Designing a minibinder against a bacterial DUF3601 domain-containing protein

An exposed tryptophan offers a binder a broad nonpolar face to cover, but charged neighbours are costly to shield from water unless they find new partners. This site on a bacterial DUF3601 domain-containing protein poses both tasks at once to an 82-residue helical minibinder.

Target sequence: MAGDDPGRPAGLDDEYRHLRQGSRYRVVRAFVDYDWITHPIGEVWVFEGSHFVPYHDGLSLFVVIDGRSRQVRLQASAAEQAHIIDAFDKYLVPCDGRG

Starting binder: MSEKKLEKILKAYKKLKKKHDKARKKQGLPPTPFTIKNASDEEVETFLDNVIYYNVFGGSDNPKERELFEKYKEKIIKILRQ

Co-folded model of the target and the binder:
Amino acid sequence: MAGDDPGRPAGLDDEYRHLRQGSRYRVVRAFVDYDWITHPIGEVWVFEGSHFVPYHDGLSLFVVIDGRSRQVRLQASAAEQAHIIDAFDKYLVPCDGRG
Amino acid sequence: MSEKKLEKILKAYKKLKKKHDKARKKQGLPPTPFTIKNASDEEVETFLDNVIYYNVFGGSDNPKERELFEKYKEKIIKILRQ
Repeated sequence: MAGDDPGRPAGLDDEYRHLRQGSRYRVVRAFVDYDWITHPIGEVWVFEGSHFVPYHDGLSLFVVIDGRSRQVRLQASAAEQAHIIDAFDKYLVPCDGRG
Repeated sequence: MSEKKLEKILKAYKKLKKKHDKARKKQGLPPTPFTIKNASDEEVETFLDNVIYYNVFGGSDNPKERELFEKYKEKIIKILRQ
């Protein structure tokens, strides 16, 4: 039986750049998302999927952090966000989530 | 003289927040709830490096601009946390 997570939104892409649904990743370079929330070094994500809104270039990454579902927003058309997106594999690396 | 540079940074932050919140409104998002006052030291430092530095200094790897930013970072944090 699935946990208490309300579930993944329907219609998400199960891949984004190097991220794959269900895989775990560790933040290795701190960054600030479009909600001005900081993702510190050591933060661990379970990637659930992504959604891109072409109308305003909004990217939503749906992740689980510390057992809580989160939406991490990035803005592809904003220069200070685009450099994070362009080098995303420098910020998040695969990890063996054996914890 | 240093207060003039601090005023420029404060103006840049206010302008950036206004621009950012305006863009979010166009997307149907609320203004950001982030406040430097309530953020941890690590969060404030990351925000300065990732958002303020990039927007004020253009993301340059220029050592002199980085040195200038680091020189004033503590004062910037104090003012923004008031």

At the start, target Trp36 is surrounded by binder Leu16, Lys17 and His20 from helix 1, Thr32 and Phe34 from the following loop, and Phe47 and Val51 from helix 2. Helix 1 also meets target Tyr34 and Asp35, while helix 2 runs past target Val32 toward Glu80 and His83. All structures here, and all effects on binding, are computed rather than measured.

Trial 1. L48V, in helix 2, comes out ahead of the starting design in the prediction and becomes the current lead. Neither side chain makes lasting contact with the target. Elsewhere, binder Leu16 and Val51 leave target Trp36, and binder Tyr54 leaves target Glu80, so the contacts do not explain the gain.

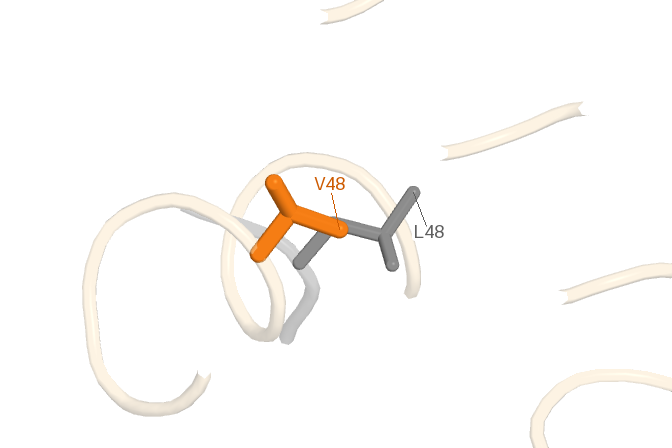
Binder edit L48V, with the old side chain gray and the new one orange; target residues, otherwise blue, are too distant to appear. Dashes in these pictures mark polar contacts in a single prediction; some don't hold up in repeat predictions, and the text doesn't count them.

Trial 2. R24M in helix 1, with T46I and F47K in helix 2, makes predicted binding far weaker. In the current lead, Arg24 forms a salt bridge with target Asp35 and a hydrogen bond to the target Tyr34 backbone. Binder Thr46 rests on target Ala30, Phe31 and Thr38, and binder Phe47 on target Trp36. The variant cannot be placed reliably. Losing an ion pair and putting a charge beside the tryptophan are plausible causes, though neither is isolated.

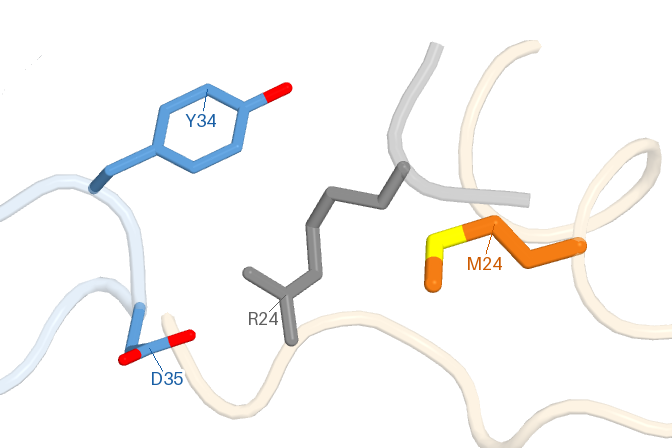
R24M laid onto the earlier design's pose, beside target Tyr34 and Asp35.

Trial 3. The loop edit F34M is disfavored by the calculation. Methionine still touches target Trp36, and binder Tyr54 gains a hydrogen bond to target His83. A flexible chain may fit the tryptophan less well than the rigid phenyl ring does.

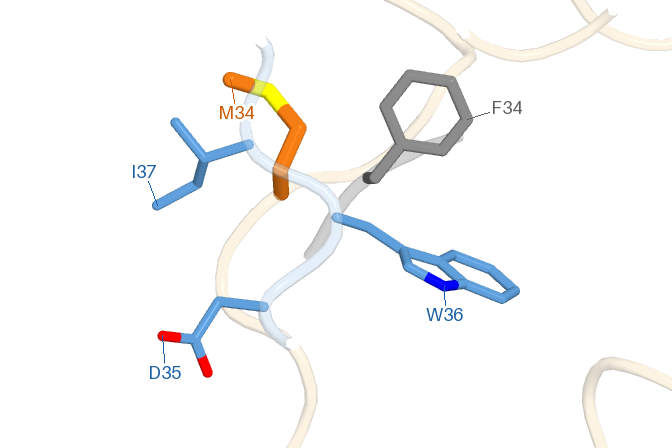
F34M with target Asp35, Trp36 and Ile37.

Trial 4. F34L in the loop, with E42L and N50V in helix 2, is predicted to diminish binding. Binder Leu34 stays on target Trp36, and position 42 only grazes target Pro40 either way. Binder Asn50 lies against target Phe31 and Val32, hydrogen bonding to the latter's backbone, whereas valine meets target Glu80 instead. The lost bond or the lost ring could outweigh the packing that binder Val51 and Tyr54 regain.

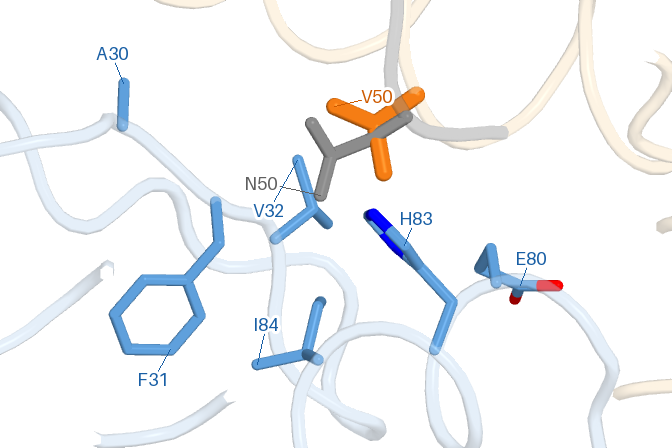
N50V among target residues including Phe31, Val32 and Glu80.

Trial 5. With Y54E, in helix 2, the design comes out behind in the prediction. Both side chains contact target His83, but glutamate probably offers the histidine a poorer surface than an aromatic ring does.

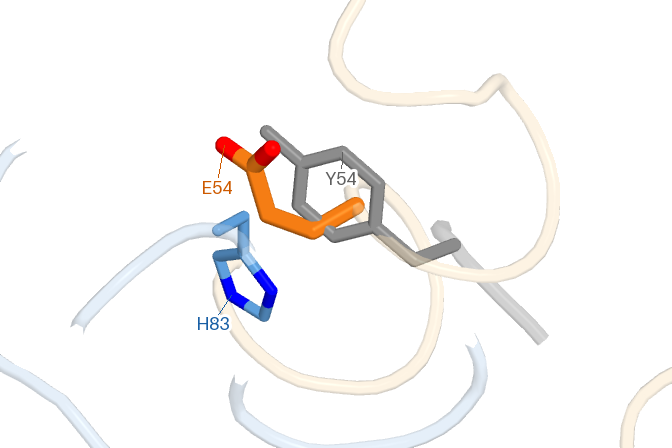
Y54E beside target His83.

Trial 6. F34L in the loop, plus E43I and V51K in helix 2, leaves the design far less likely to bind, by the model. No dependable bound arrangement emerges. In the current lead, Phe34 meets target Trp36, Glu43 brushes target Thr38, and Val51 sits against target Val32. Forcing lysine's charge into that last, nonpolar contact is a likely cost, although the other edits may contribute.

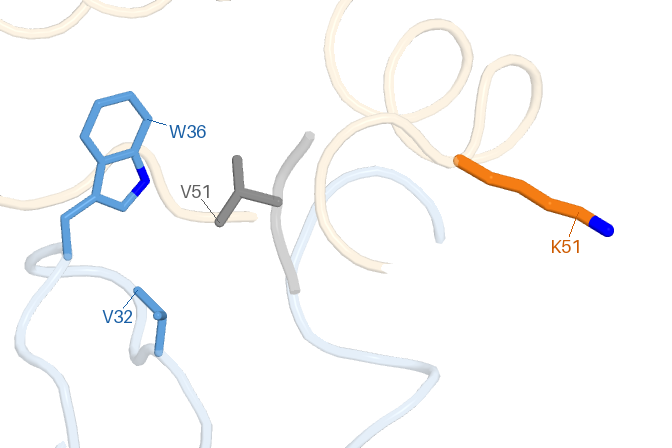
V51K laid onto the earlier design's pose, near target Val32 and Trp36.

Trial 7. L16F in helix 1, F34Y in the loop and V51M in helix 2 together give weaker predicted binding. Binder Phe16 reaches target Trp36, Ala79 and Glu80, where leucine has no stable contact. The binder's new Tyr34 stays on target Trp36, and its Met51 touches target Glu80 as well as Val32. Extra contact need not help: these larger groups may crowd the site or screen the glutamate from water.

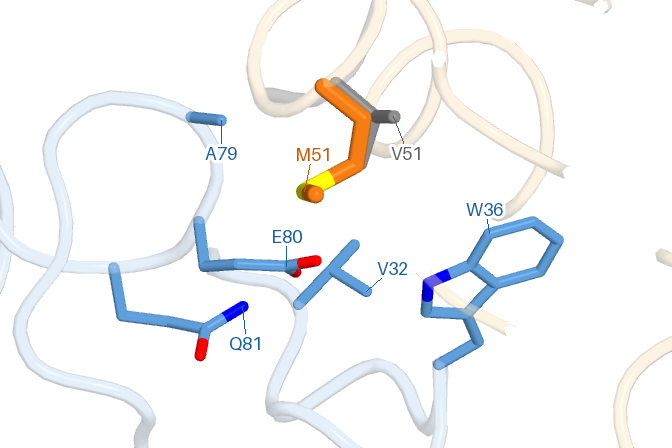
V51M with nearby target residues, including Val32, Trp36 and Glu80.

Trial 8. H20K in helix 1, with T46V and N55T in helix 2, is predicted to boost binding, and all three edits join the current lead. Binder Lys20 keeps histidine's hydrogen bond to the target Tyr34 backbone and its contact with target Trp36, but no longer packs against target Tyr34 or Glu80. Binder Val46 covers target Ala30, Phe31 and Thr38 as threonine does, with a methyl replacing the hydroxyl, which may suit this largely nonpolar patch. Position 55 trades a glancing touch on target Ala79 for packing against Glu80. Meanwhile, binder Leu16 returns to target Trp36, and binder Gln27 hydrogen bonds to target Arg73. Binder Arg24 loses its hold on target Tyr34 and its packing on Asp35, and nears the like charge of target Arg73. No single edit can take the credit.

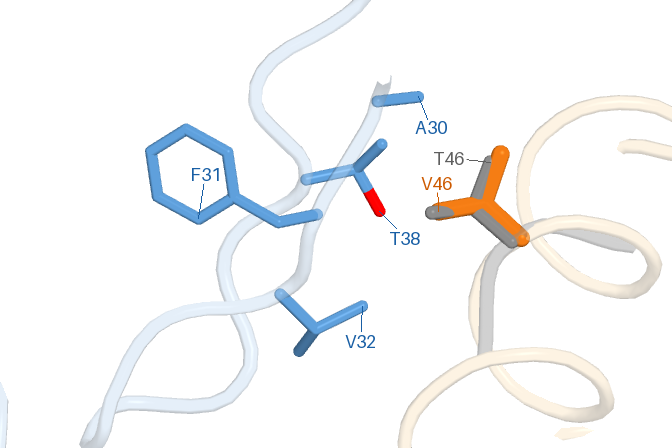
T46V against target Ala30, Phe31, Val32 and Thr38.

Trial 9. K17Q, in helix 1, leaves predicted binding about the same and is not kept. Either side chain lies against target Trp36, suggesting that the methylene groups they share matter more than the charge.

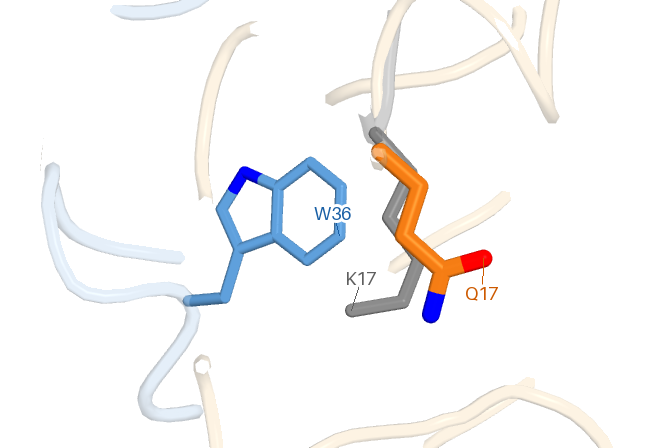
K17Q beside target Trp36.

Trial 10. K20I in helix 1, with V51T and Y54F in helix 2, is heavily disfavored by the calculation. The variant has no trustworthy placement, so only the old contacts offer clues. Isoleucine cannot reproduce binder Lys20's hydrogen bond to the target Tyr34 backbone, threonine would bring a hydroxyl toward target Val32, and phenylalanine removes one near target Ala79 and His83. Any of these could contribute.

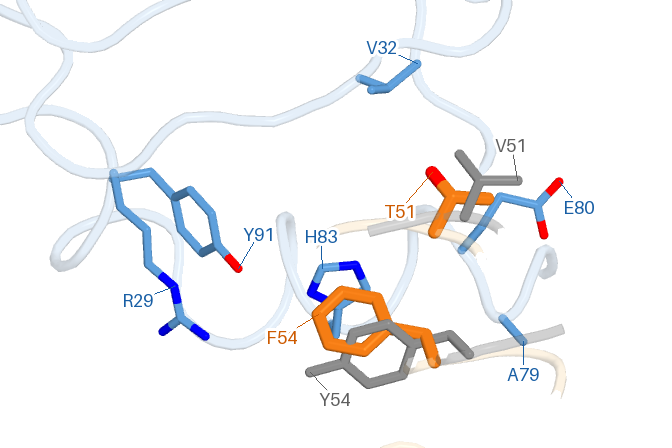
Y54F and V51T laid onto the earlier design's pose, near target residues including Val32, Ala79 and His83.

Trial 11. Y54Q, in helix 2, makes the design less likely to bind, by the model. Glutamine keeps tyrosine's contact with target His83 but loses Ala79. Binder Lys20 gains a salt bridge to target Glu80, and binder Asn50 a hydrogen bond to the target Val32 backbone, yet these do not compensate. As with Y54E, the missing ring seems to matter.

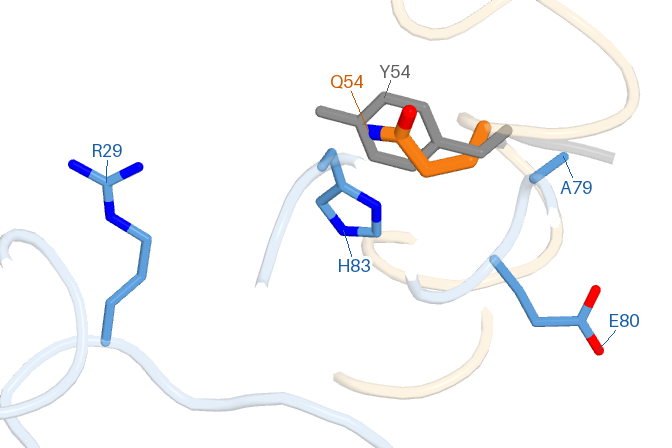
Y54Q with target Arg29, Ala79, Glu80 and His83.

Trial 12. D61E, in the loop after helix 2, comes out about level in the prediction, so the current lead stands. Both acids only skim target His83, and the added length finds no new partner.

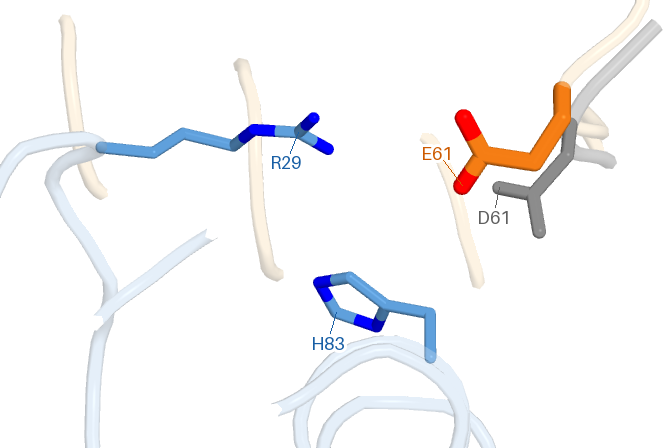
D61E near target Arg29 and His83.

Trial 13. Y13L in helix 1, with F47Q and V51T in helix 2, is predicted to diminish binding sharply. In the current lead, Tyr13 and Phe47 lean on target Trp36, while Phe47 and Val51 cover target Val32. The variant finds no convincing position, plausibly because removing aromatic rings and adding polar groups spoils this nonpolar cluster.

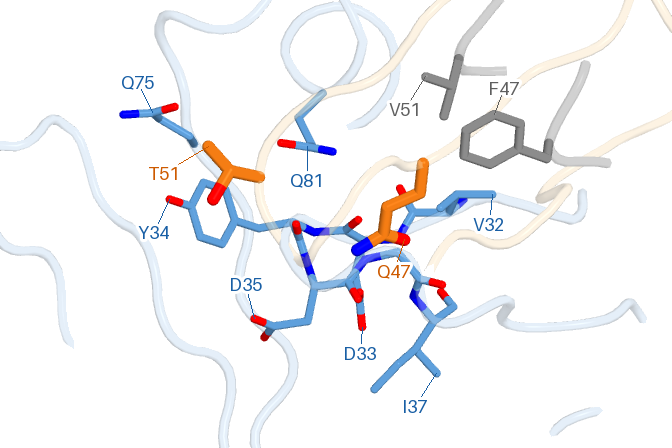
V51T and F47Q laid onto the earlier design's pose, around target Val32, Trp36 and their neighbours.

Trial 14. With Q27E in helix 1, plus T32V and P33A in the following loop, predicted binding is stronger, and this variant becomes the current lead. Binder Glu27 turns a hydrogen bond with target Arg73 into a salt bridge. Binder Val32 keeps threonine's contact with target Trp36 using a wholly nonpolar side chain, while position 33 stays off the target. Charge pairing is an appealing explanation, but the loop edits may also help.

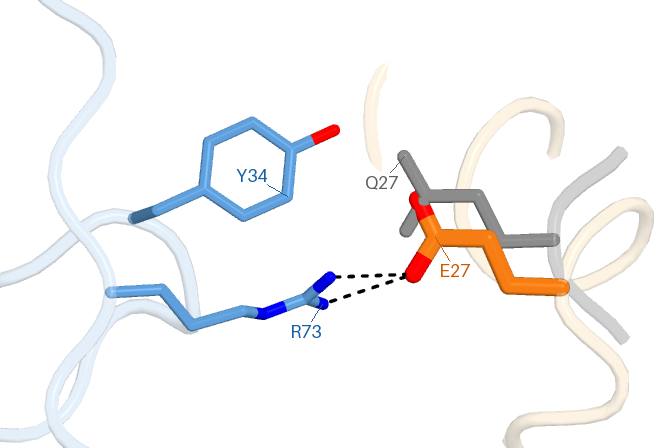
Q27E with target Tyr34 and Arg73.

Trial 15. The loop edits N38T and S60A, with R66A in helix 3, leave predicted binding essentially unchanged and are set aside. None of these positions holds a target contact. Shifts elsewhere, such as binder Lys20 pairing with target Glu80 as binder Thr55 leaves it, bring no net benefit.

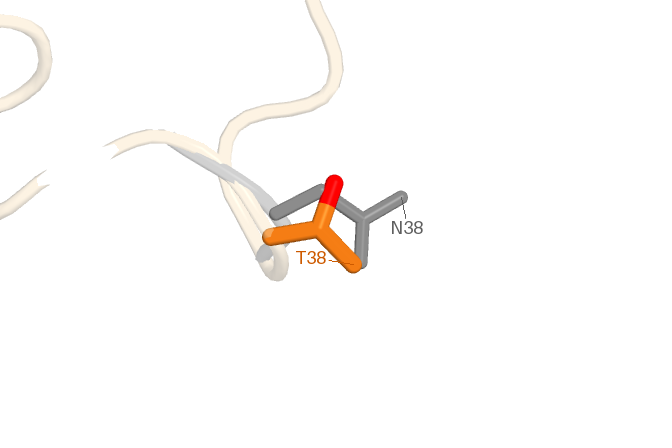
N38T, with no target residue close enough to draw.

Trial 16. K5E, in helix 1, is neither favored nor disfavored by the calculation and is not carried forward. Neither residue engages the target, which probably explains why reversing the charge matters so little.

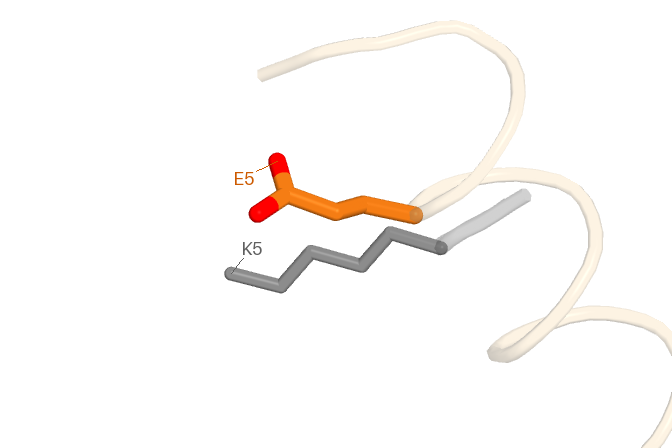
K5E, with no target residue within drawing range.

Trial 17. K64E, in helix 3, roughly ties with the current lead in the prediction and is not adopted. This position also lies off the interface. Binder Asn50 loses a hydrogen bond to target His83 at no evident cost.

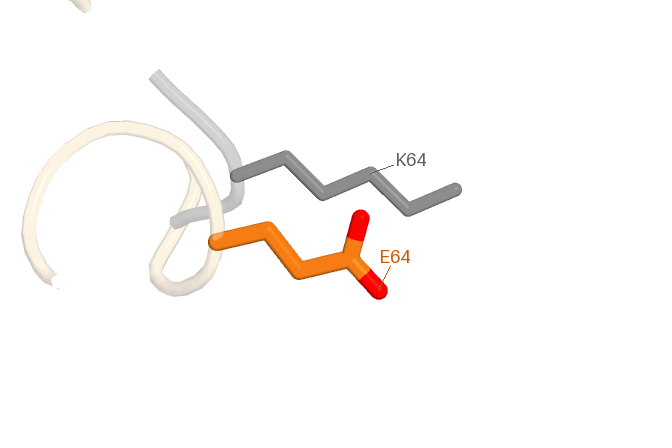
K64E, too far from any target residue for one to be shown.

The best design comes from trial 14 and carries L48V, H20K, T46V, N55T, Q27E, T32V and P33A. Its predicted binding is far stronger than the starting design's, and its interface is modelled with confidence.

Final binder: MSEKKLEKILKAYKKLKKKKDKARKKEGLPPVAFTIKNASDEEVEVFVDNVIYYTVFGGSDNPKERELFEKYKEKIIKILRQ

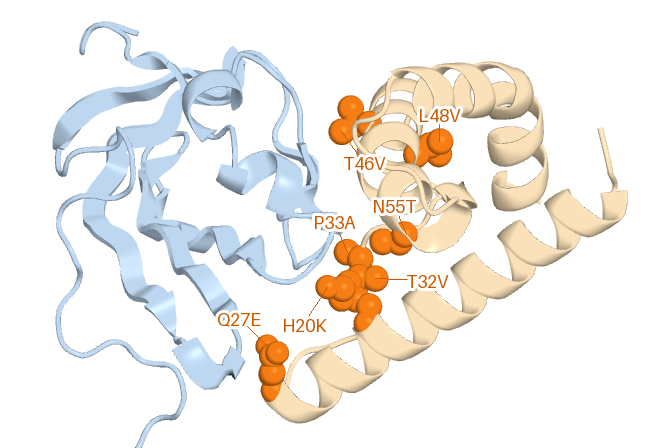
The final complex, with the target pale blue, the binder pale orange and side chains that differ from the start as orange spheres.

The predictions favor a binder that surrounds target Trp36 with rings and hydrocarbon chains, here from binder Tyr13, Leu16, Lys17, Lys20, Val32, Phe34 and Phe47. Small nonpolar residues at binder positions 46 and 51 cover the target's Ala30 to Val32 stretch. Single edits support phenylalanine at binder position 34 and tyrosine at 54, the latter against target Ala79 and His83, while position 17 tolerates glutamine.

Around this core, grouped edits suggest matched polar partners: a donor at binder position 20 for the target Tyr34 backbone, arginine at 24 for target Asp35, and glutamate at 27 for target Arg73. They also argue against polar or charged residues at binder positions 47 and 51, which feature in every large predicted loss, and against adding bulk at 16, 34 and 51 together. Charge reversals away from the interface make little computed difference.